Target, an EthD domain-containing protein from Hyphomicrobiales: MKAQYAKRIGFLTKREDMTKEHFVQHWRTVHAQLCKKIPGLKRYAINFIDRDVYPNAGYDGFSELWFESKEAHDASFSSPEGKTLLADLPNFTSTICGVIAYEERFIWPADDGLGSEARLDTGH

Starting binder, a nanobody numbered sequentially along its chain: EVQLVESGGGLVQPGRSLTLSCAASGFTTNNILMGWYRQAPGKQRELVAAIDIEDKIIADSVKGRFTISRDNAKNSIYLQMNSLRPEDTALYYCAAVEIHPIRLYWGQGTQVTVSS

Predicted starting complex, target first:
């Protein structure tokens, strides 16, 4: 069995006094740039939820962060860069729900050219 | 129940000092990143300073003038604001980020007004 990678998913809601446009802009530019600096991060994506289409989703978006292990995840968020990232959350979010998940991949393209700097899984 | 209670805001002349306090209760761990955030009317909220048991973060805009400290026995953080300027006028919020699991908590804010 190959090493099991850890995936952090962070569900976010915007501050109520903030527009969708400002929320997206802050996340896409400020928060994402901080996130790219945390150690051990292998792959990173952010996802915006269209709440007009999915009014019961409960969140405005979610992040996906891949690490080689839970230990790498924990070390990353305990680092100075990780703490700077966490300290930015109150600037644009009202609630957060974060989880660690372990992916099982069934159909997975080798590389689609988006955020492919780090290998997540070398086995099948 | 987690609570954050701010105090120490007020009206002060330029060049003077203030100390803000934030008392935290209801946390089950000491591994909490706490910080001060400020928002002036018509502007976006920004981090001023943050602290946990290991590290401090100070925003470049206030570096050299503001310091943050923590009293673990009282579960409180303090923002010492020296050499206050009119541009420091804002509503100052205490916030806390638990790390495992990541959760966000807010205080109600305390007003700081720097005016001659």
């Amino acid at each position: 069995m190959k090493a099991q990678y850890a995936k952090r998913i962070g569900f976010l809601t915007k501050r109520e006094d903030m527009t969708k446009e400002h929320f997206v802009q802050h996340w896409r530019t400020v928060h994402a740039q901080l996130c790219k600096k945390i150690p051990g991060l292998k792959r990173y994506a952010i996802n915006f939820i269209d709440r007009d289409v999915y009014p019961n989703a409960g969140y405005d978006g979610f992040s996906e962060l891949w690490f080689e292990s839970k230990e790498a995840h924990d070390a990353s968020f305990s680092s100075p860069e990780g703490k700077t990232l966490l300290a930015d959350l109150p600037n644009f979010t009202s609630t957060i729900c974060g989880v660690i998940a372990y992916e099982e991949r069934f159909i997975w393209p080798a590389d689609d050219g988006l955020g492919s700097e780090a290998r997540l899984d070398t086995g099948h | 129940e987690v609570q954050l209670v701010e105090s120490g805001g007020g009206l002060v002349q330029p060049g003077r000092s203030l100390t803000l306090s934030c008392a935290a209760s209801g946390f089950t761990t000491n591994n909490i990143l706490m910080g001060w955030y400020r928002q002036a009317p018509g502007k976006q909220r920004e981090l001023v300073a943050a602290i946990d048991i290991e590290d401090k973060i100070i925003a470049d805009s206030v570096k050299g003038r503001f310091t943050i400290s923590r009293d673990n026995a009282k579960n409180s953080i303090y923002l010492q604001m020296n050499s206050l300027r009119p541009e420091d006028t804002a509503l100052y919020y205490c916030a806390a980020v638990e790390i495992h699991p990541i959760r966000l908590y807010w205080g109600q804010g305390t007003q700081v007004t720097v005016s001659s």

All structures and binding outcomes here are computed predictions rather than measurements.

## Variant 1

In the binder's CDR3, Glu98 has no steady contact with the target, and His100 only grazes target Asp74. Would p.Glu98Asp + p.His100Asp make predicted binding worse or better?

Result: Neither. Neither aspartate holds a contact, although binder Gln39 gains a hydrogen bond to target Asp17. The old side chains probably contribute little here, and the starting design stays.

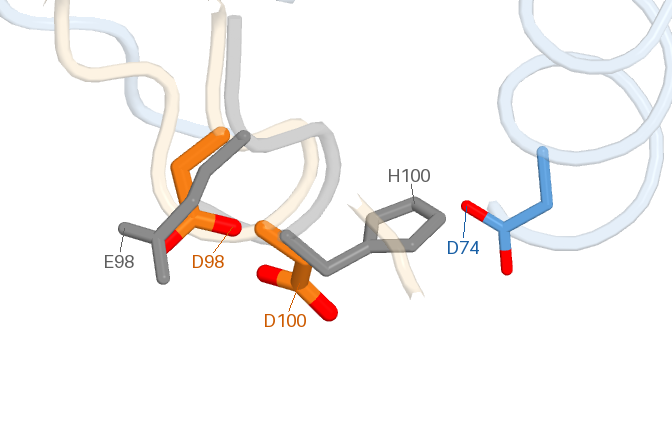
The p.Glu98Asp + p.His100Asp substitutions near target Asp74, with old side chains gray, new ones orange and target residues blue. In every panel, a dashed line is a polar contact in that particular model; only those that persist from model to model count as bonds in the text.

## Variant 2

Binder Asp52, in CDR2, forms a salt bridge with target Lys83, while binder His100 brushes target Asp74. Would p.Asp52Glu + p.His100Asn be expected to mature affinity?

Result: No, predicted affinity erodes. Glu52 keeps the bridge, but binder Glu54 loses its own to the same lysine, and Asn100 finds no steady partner. The longer glutamate may disturb the acidic cluster around the lysine, though the two substitutions are not separated.

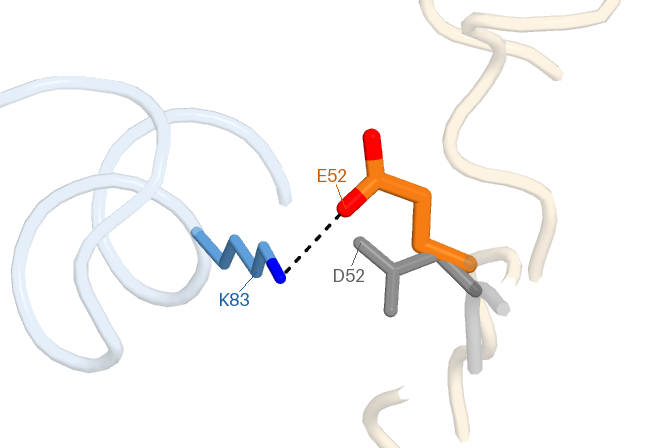
The p.Asp52Glu substitution beside target Lys83.

## Variant 3

Ile57 in CDR2 rests against target Lys83, and Leu104 in CDR3 against target Pro90 and Thr93. What is the predicted verdict on p.Ile57Val + p.Leu104Ile?

Result: Detrimental. Val57 leaves the lysine and only skims target Thr84, while Ile104 meets target Leu89, Pro90 and Ile96. Both substitutions preserve hydrophobicity, so the likely cause is shape: shorter reach at 57, branching nearer the backbone at 104, or both.

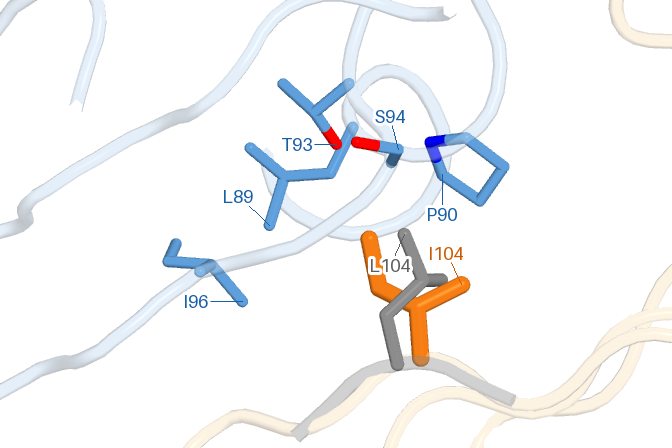
The p.Leu104Ile substitution among target Leu89, Pro90, Thr93 and Ile96.

## Variant 4

Leu33 in CDR1 lies against Lys83, Leu86 and Ala87 of a target helix, and Asp55 in CDR2 forms a salt bridge with that lysine. Does p.Leu33Asp + p.Asp55Ser raise, lower or preserve predicted binding?

Result: It lowers it greatly. The binder can no longer be placed reliably, so its new contacts are unknown. Putting a charge against a nonpolar surface while removing a salt bridge is a plausible cause.

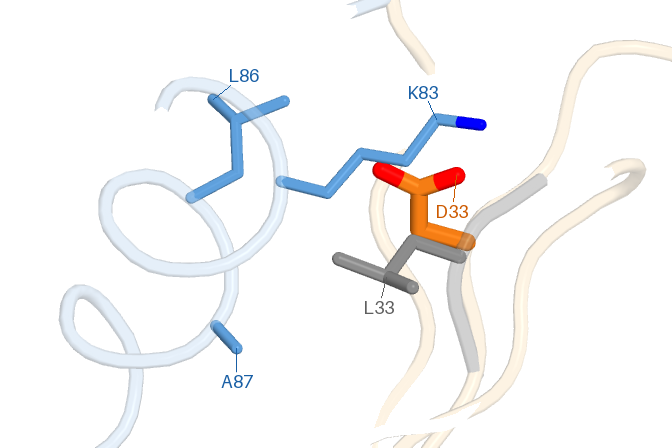
The p.Leu33Asp substitution, overlaid on the earlier design's pose, with target Lys83, Leu86 and Ala87.

## Variant 5

Binder Glu54 pairs with target Lys83, and Ile102 in CDR3 contacts target Arg8, Phe77, Leu86 and Ile96. Is p.Glu54Ser + p.Ile102Glu predicted to bind more tightly or more loosely than the best design so far?

Result: Neither; it is expected to bind about as well, and is not kept. Ser54 hydrogen-bonds to the lysine. Glu102 retains target Ile96, forms a salt bridge with target Arg8 and bonds backbone to backbone with target Gly98. Binder Gln39 also bonds to target Asp17. These polar gains may offset the lost hydrophobic contacts.

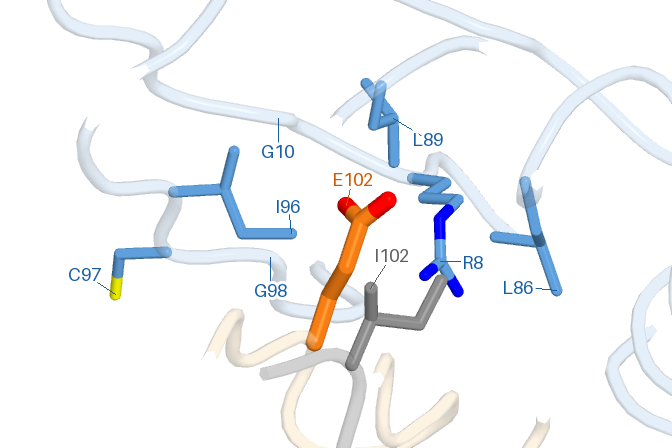
The p.Ile102Glu substitution with target Arg8, Leu86, Ile96 and Gly98.

## Variant 6

Binder Ile57 leans on target Lys83, and Ile99 in CDR3 on target Leu86. Would p.Ile57Glu + p.Ile99Ser make modelled binding worse or better?

Result: Far worse. Despite its charge, Glu57 does not pair with the lysine and merely grazes target Thr84 and Ala87. Binder Asp55 also stops nestling against that lysine. New backbone hydrogen bonds join binder Ser99 to target Arg8 and binder Ile102 to target Gly98, but apparently cannot replace the nonpolar contacts of the lost isoleucines.

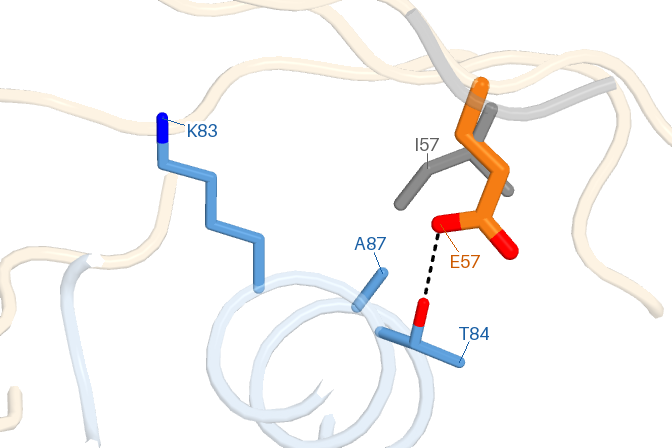
The p.Ile57Glu substitution near target Lys83, Thr84 and Ala87.

## Variant 7

Neither Lys56 in CDR2 nor Pro101 in CDR3 touches the target steadily. Would p.Lys56Ile + p.Pro101Arg be predicted to mature affinity?

Result: Yes, and both substitutions carry forward. Ile56 still has no steady contact, while the Arg101 backbone hydrogen-bonds to target Arg8. Binder Ile99 reaches target Phe77, and binder His100 and Gln39 bond to target Ser78 and Asp17 respectively, though binder Val97 leaves target Pro90. Replacing proline frees a backbone amide and may let the loop resettle, but a contribution from Ile56 cannot be excluded.

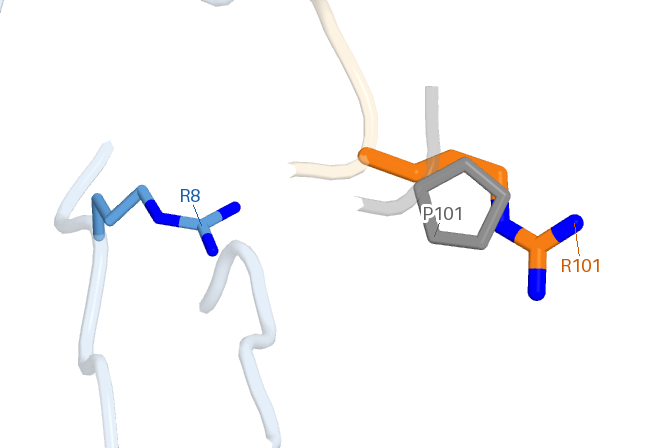
The p.Pro101Arg substitution beside target Arg8.

## Variant 8

Binder Glu54 forms a salt bridge with target Lys83, and Arg103 in CDR3 lightly touches target Ile96. What is the predicted verdict on p.Glu54Gly + p.Arg103Gly?

Result: Detrimental. Gly54 loses the bridge and Gly103 remains marginal, although binder Val97 and Leu104 pick up target Pro90 and Thr93 respectively. Variant 5 gives up the same bridge without net cost, so extra loop flexibility from the glycines may matter more.

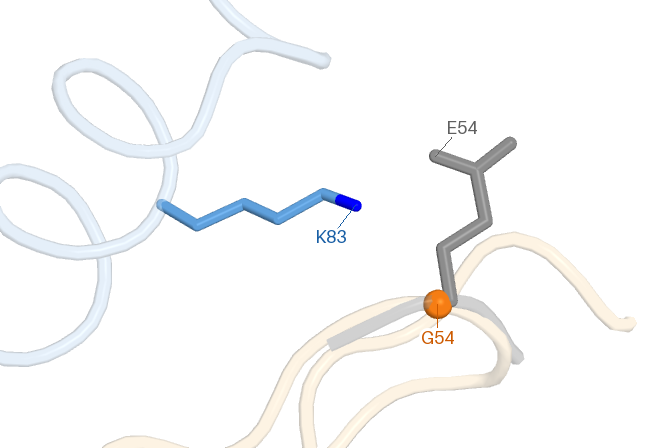
The p.Glu54Gly substitution near target Lys83.

## Variant 9

Asn30 in CDR1 has no steady partner, while binder Asp55 pairs with target Lys83. Does p.Asn30Asp + p.Asp55Tyr raise, lower or preserve computed binding?

Result: It preserves it, and the best design so far stands. Asp30 stays out of contact, and Tyr55 lies against target Pro80 and Lys83. Binder positions 54 and 55 both lose their salt bridges, for which the ring's broad surface may compensate.

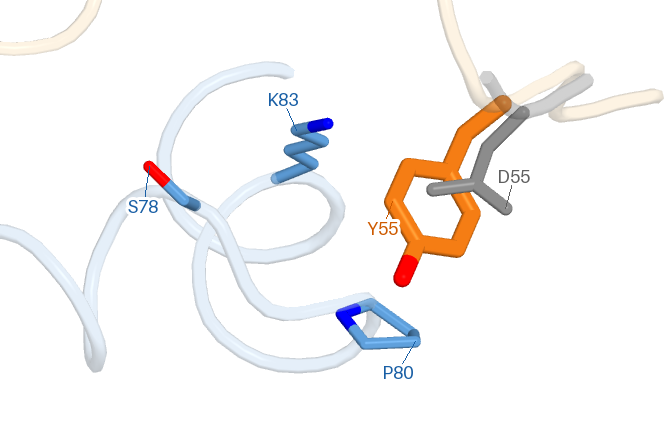
The p.Asp55Tyr substitution with target Ser78, Pro80 and Lys83.

## Variant 10

Binder Ile57 contacts target Lys83, and binder Leu104 now sits against target Pro90 and Ile96. Is p.Ile57Leu + p.Leu104His expected to bind more tightly or more loosely than the best design so far?

Result: More loosely, by prediction. Leu57 only skims the target helix. His104 touches target Pro90 and Thr93 and bonds to the backbone of target Ser94, but leaves target Ile96. Binder Leu33, Gln39 and Ile102 lose target Leu86, Asp17 and Phe77 respectively. A polar ring may fit poorly at 104, though either substitution could be responsible.

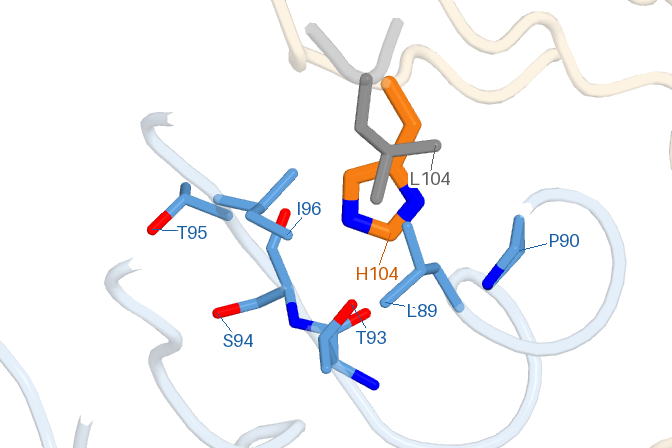
The p.Leu104His substitution among target Pro90, Thr93, Ser94 and Ile96.

## Variant 11

Binder His100 contacts target Asp74 and hydrogen-bonds to target Ser78, while the backbone of binder Arg101 bonds to target Arg8. Would p.His100Phe + p.Arg101Ala make predicted binding worse or better?

Result: Neither, so it is set aside. Phe100 keeps the aspartate contact, Ala101 brushes target Gly98, and both hydrogen bonds disappear. Binder Val97 and Leu104 gain target Pro90 and Thr93 respectively. Neither original side chain seems essential.

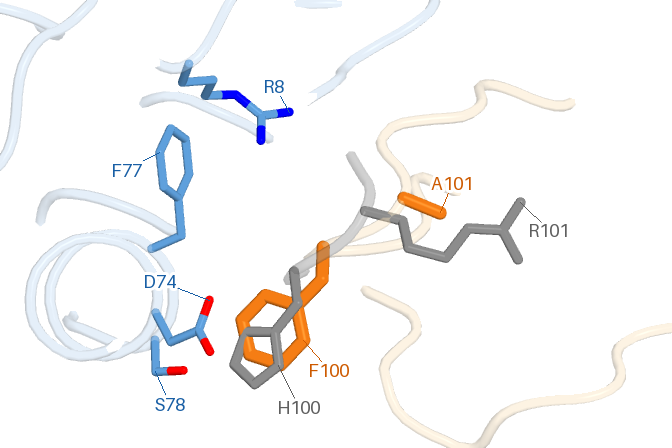
The p.His100Phe + p.Arg101Ala substitutions with target Arg8, Asp74, Phe77 and Ser78.

## Variant 12

In CDR3, Val97 touches target Leu86, and His100 engages target Asp74 and Ser78. Would p.Val97Ile + p.His100Asp be expected to mature affinity?

Result: Yes, predicted affinity improves, and both are kept. Ile97 spans target Leu86, Leu89 and Pro90, while Asp100 has no steady contact. Binder Ile102 settles against target Gly98 and Val99, bonding backbone to backbone with the glycine. Binder Ile99 and Ile102 release target Phe77, and binder Leu33 releases target Lys83. Isoleucine's extra carbon probably fills the nonpolar surface better. Asp100 appears without net gain in variant 1, but could help the loop shift here.

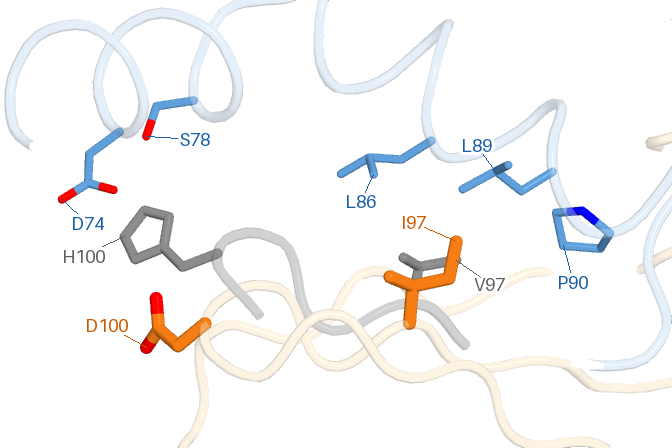
The p.Val97Ile + p.His100Asp substitutions with target Asp74, Ser78, Leu86, Leu89 and Pro90.

## Variant 13

Binder Asp52 still pairs with target Lys83, and binder Arg101 now just grazes target Gly98. What is the predicted verdict on p.Asp52Glu + p.Arg101Glu?

Result: Detrimental. Both glutamates keep their predecessors' contacts, which leaves the loss unexplained. Glu52 also accompanies a loss in variant 2, suggesting that the shorter acid fits better, although the charge reversal at 101 may contribute.

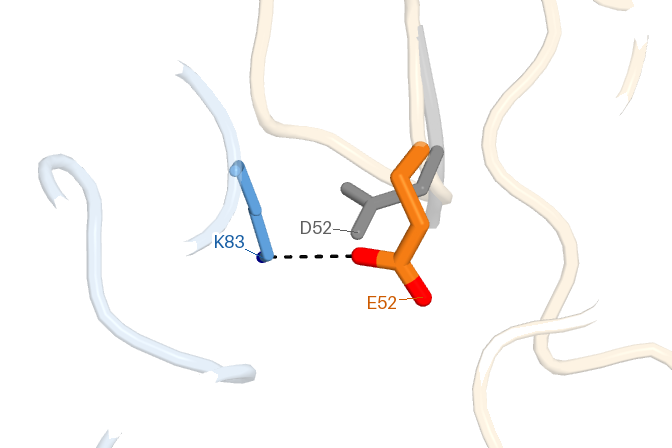
The p.Asp52Glu substitution next to target Lys83.

## Variant 14

Binder Ile57 rests against target Lys83, and binder Ile99 against target Leu86. Does p.Ile57Leu + p.Ile99Trp raise, lower or preserve modelled binding?

Result: It preserves it, and is not adopted. Leu57 keeps the lysine contact. Trp99 spreads across target His73, Asp74, Phe77 and Leu86, and its backbone bonds to target Arg8, but binder Ile97 loses target Leu89. There appears to be room for bulk at 99, with no net reward in this pairing. The tolerance of Leu57 also points tentatively to His104 as the problem in variant 10.

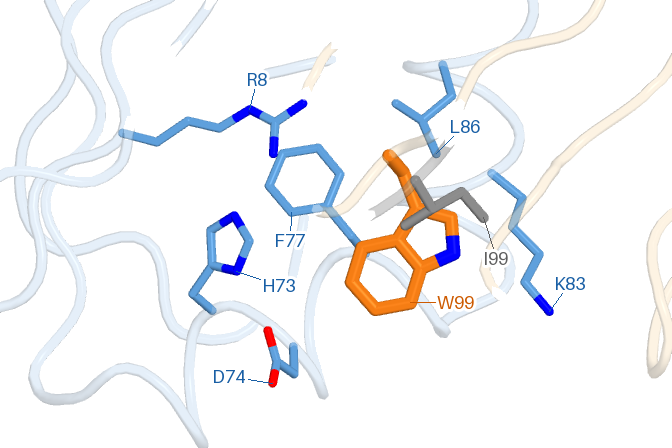
The p.Ile99Trp substitution among target Arg8, His73, Asp74, Phe77 and Leu86.

## Variant 15

Binder Leu33 covers target Leu86 and Ala87, and binder Asp52 bridges to target Lys83. Is p.Leu33Ile + p.Asp52Trp predicted to bind more tightly or more loosely than the best design so far?

Result: It is predicted to bind more loosely. Ile33 touches target Lys83 and Leu86 but loses the alanine. Trp52 lies against the lysine with no charge to offer it. The missing salt bridge, the altered branching at 33, or both could explain this.

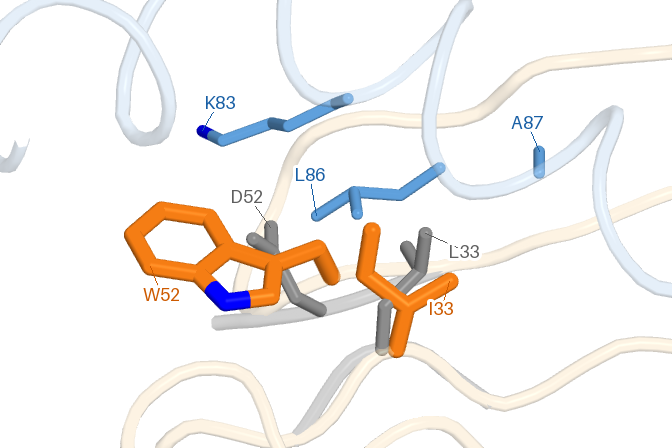
The p.Leu33Ile + p.Asp52Trp substitutions with target Lys83, Leu86 and Ala87.

## Variant 16

Binder Asp52 pairs with target Lys83, while binder Arg103 now contacts target Cys97 and hydrogen-bonds to the backbone of target Gly98. Would p.Asp52Ser + p.Arg103Glu make computed binding worse or better?

Result: Worse. Ser52 replaces the salt bridge with a hydrogen bond, and Glu103 only brushes target Ile96. Binder Ile102 loses target Gly98 and Val99, including the backbone bond, and returns to target Phe77 and Leu86. The likely cost is a weaker hold on both the lysine and the target strand.

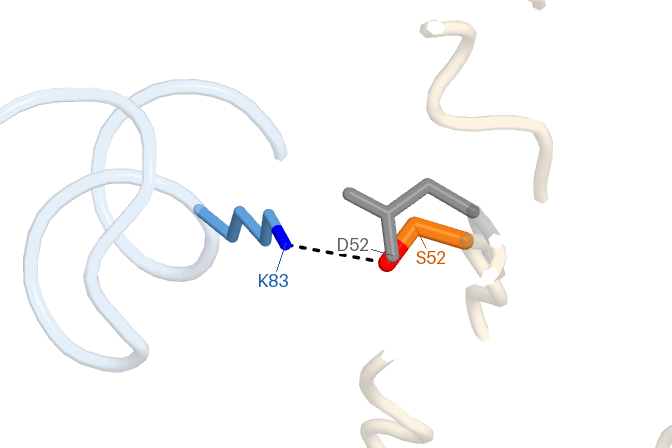
The p.Asp52Ser substitution beside target Lys83.

## Variant 17

Neither Met34 in CDR1 nor Glu98 in CDR3 has a steady target contact. Would p.Met34Lys + p.Glu98Asp be predicted to mature affinity?

Result: Yes, and both carry forward. Neither new residue touches the target steadily, so contacts do not explain the gain. An indirect effect on loop shape or charge is possible. Asp98 brings no net gain in variant 1, which hints at Lys34 without isolating it.

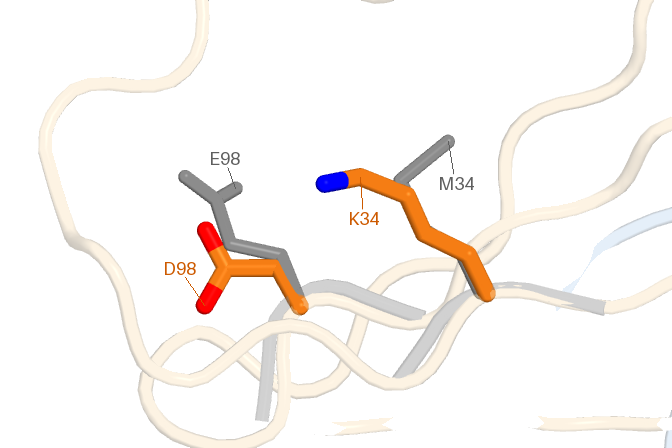
The p.Met34Lys + p.Glu98Asp substitutions, with no target residue close enough to draw.

## Variant 18

Binder Leu33 sits against target Leu86 and Ala87, and binder Arg103 holds target Cys97 and Gly98. What is the predicted verdict on p.Leu33Phe + p.Arg103Leu?

Result: Detrimental. Phe33 keeps only the alanine contact. Leu103 loses the hydrogen bond and merely skims target Ile96 and Cys97. The ring may be too bulky for its site, and leucine's side chain cannot donate a hydrogen bond as arginine's can.

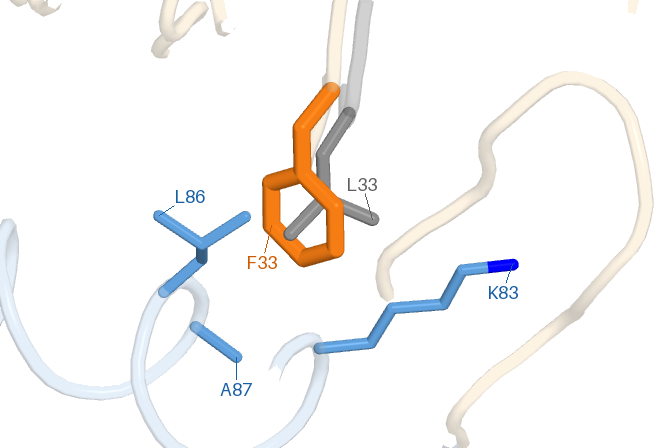
The p.Leu33Phe substitution near target Lys83, Leu86 and Ala87.

## What the target wants

The best design overall is variant 17, which carries p.Met34Lys + p.Lys56Ile + p.Val97Ile + p.Glu98Asp + p.His100Asp + p.Pro101Arg. It is predicted to bind far better than the start, with a confidently modelled interface.

Final sequence: EVQLVESGGGLVQPGRSLTLSCAASGFTTNNILKGWYRQAPGKQRELVAAIDIEDIIIADSVKGRFTISRDNAKNSIYLQMNSLRPEDTALYYCAAIDIDRIRLYWGQGTQVTVSS

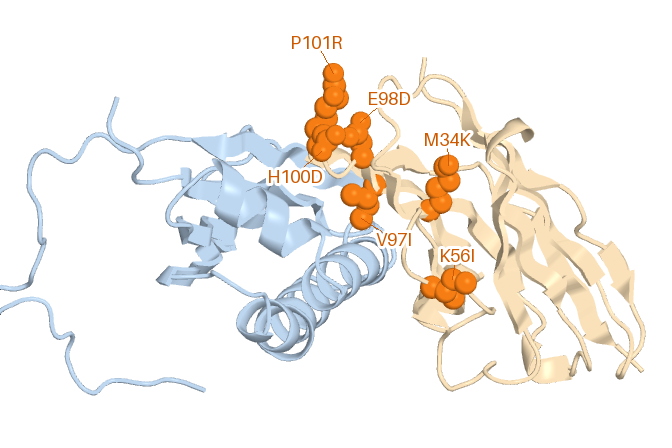
The final complex, with the target pale blue, the binder pale orange and side chains that differ from the start as orange spheres.

The predictions favor closely fitting aliphatic side chains over target Leu86, Ala87, Leu89 and Pro90: leucine at binder positions 33 and 104, and isoleucine at 97. Binder position 99 suits a hydrophobic residue, even tryptophan. Around target Lys83, they favor aspartate at binder position 52 and isoleucine, or possibly leucine, at 57, while the acids at 54 and 55 appear replaceable.

Along the target strand, they favor hydrogen bonds to target Gly98 from binder Arg103 and the backbone of binder residue 102. The binder's Tyr37, Gln39, Arg45, Leu47, Ala95 and Trp106 also line the interface, but their preferences are untested.

Because substitutions come in pairs, individual rules remain inferences. The predictions weigh most heavily against variants that put an acid at binder position 33 or 57, and also against those that replace Asp52, Arg103 or Leu104, reshape Leu33, or put glycines at 54 and 103. They allow more freedom at binder positions 100 and 101, and suggest that residues without steady target contacts are still worth varying.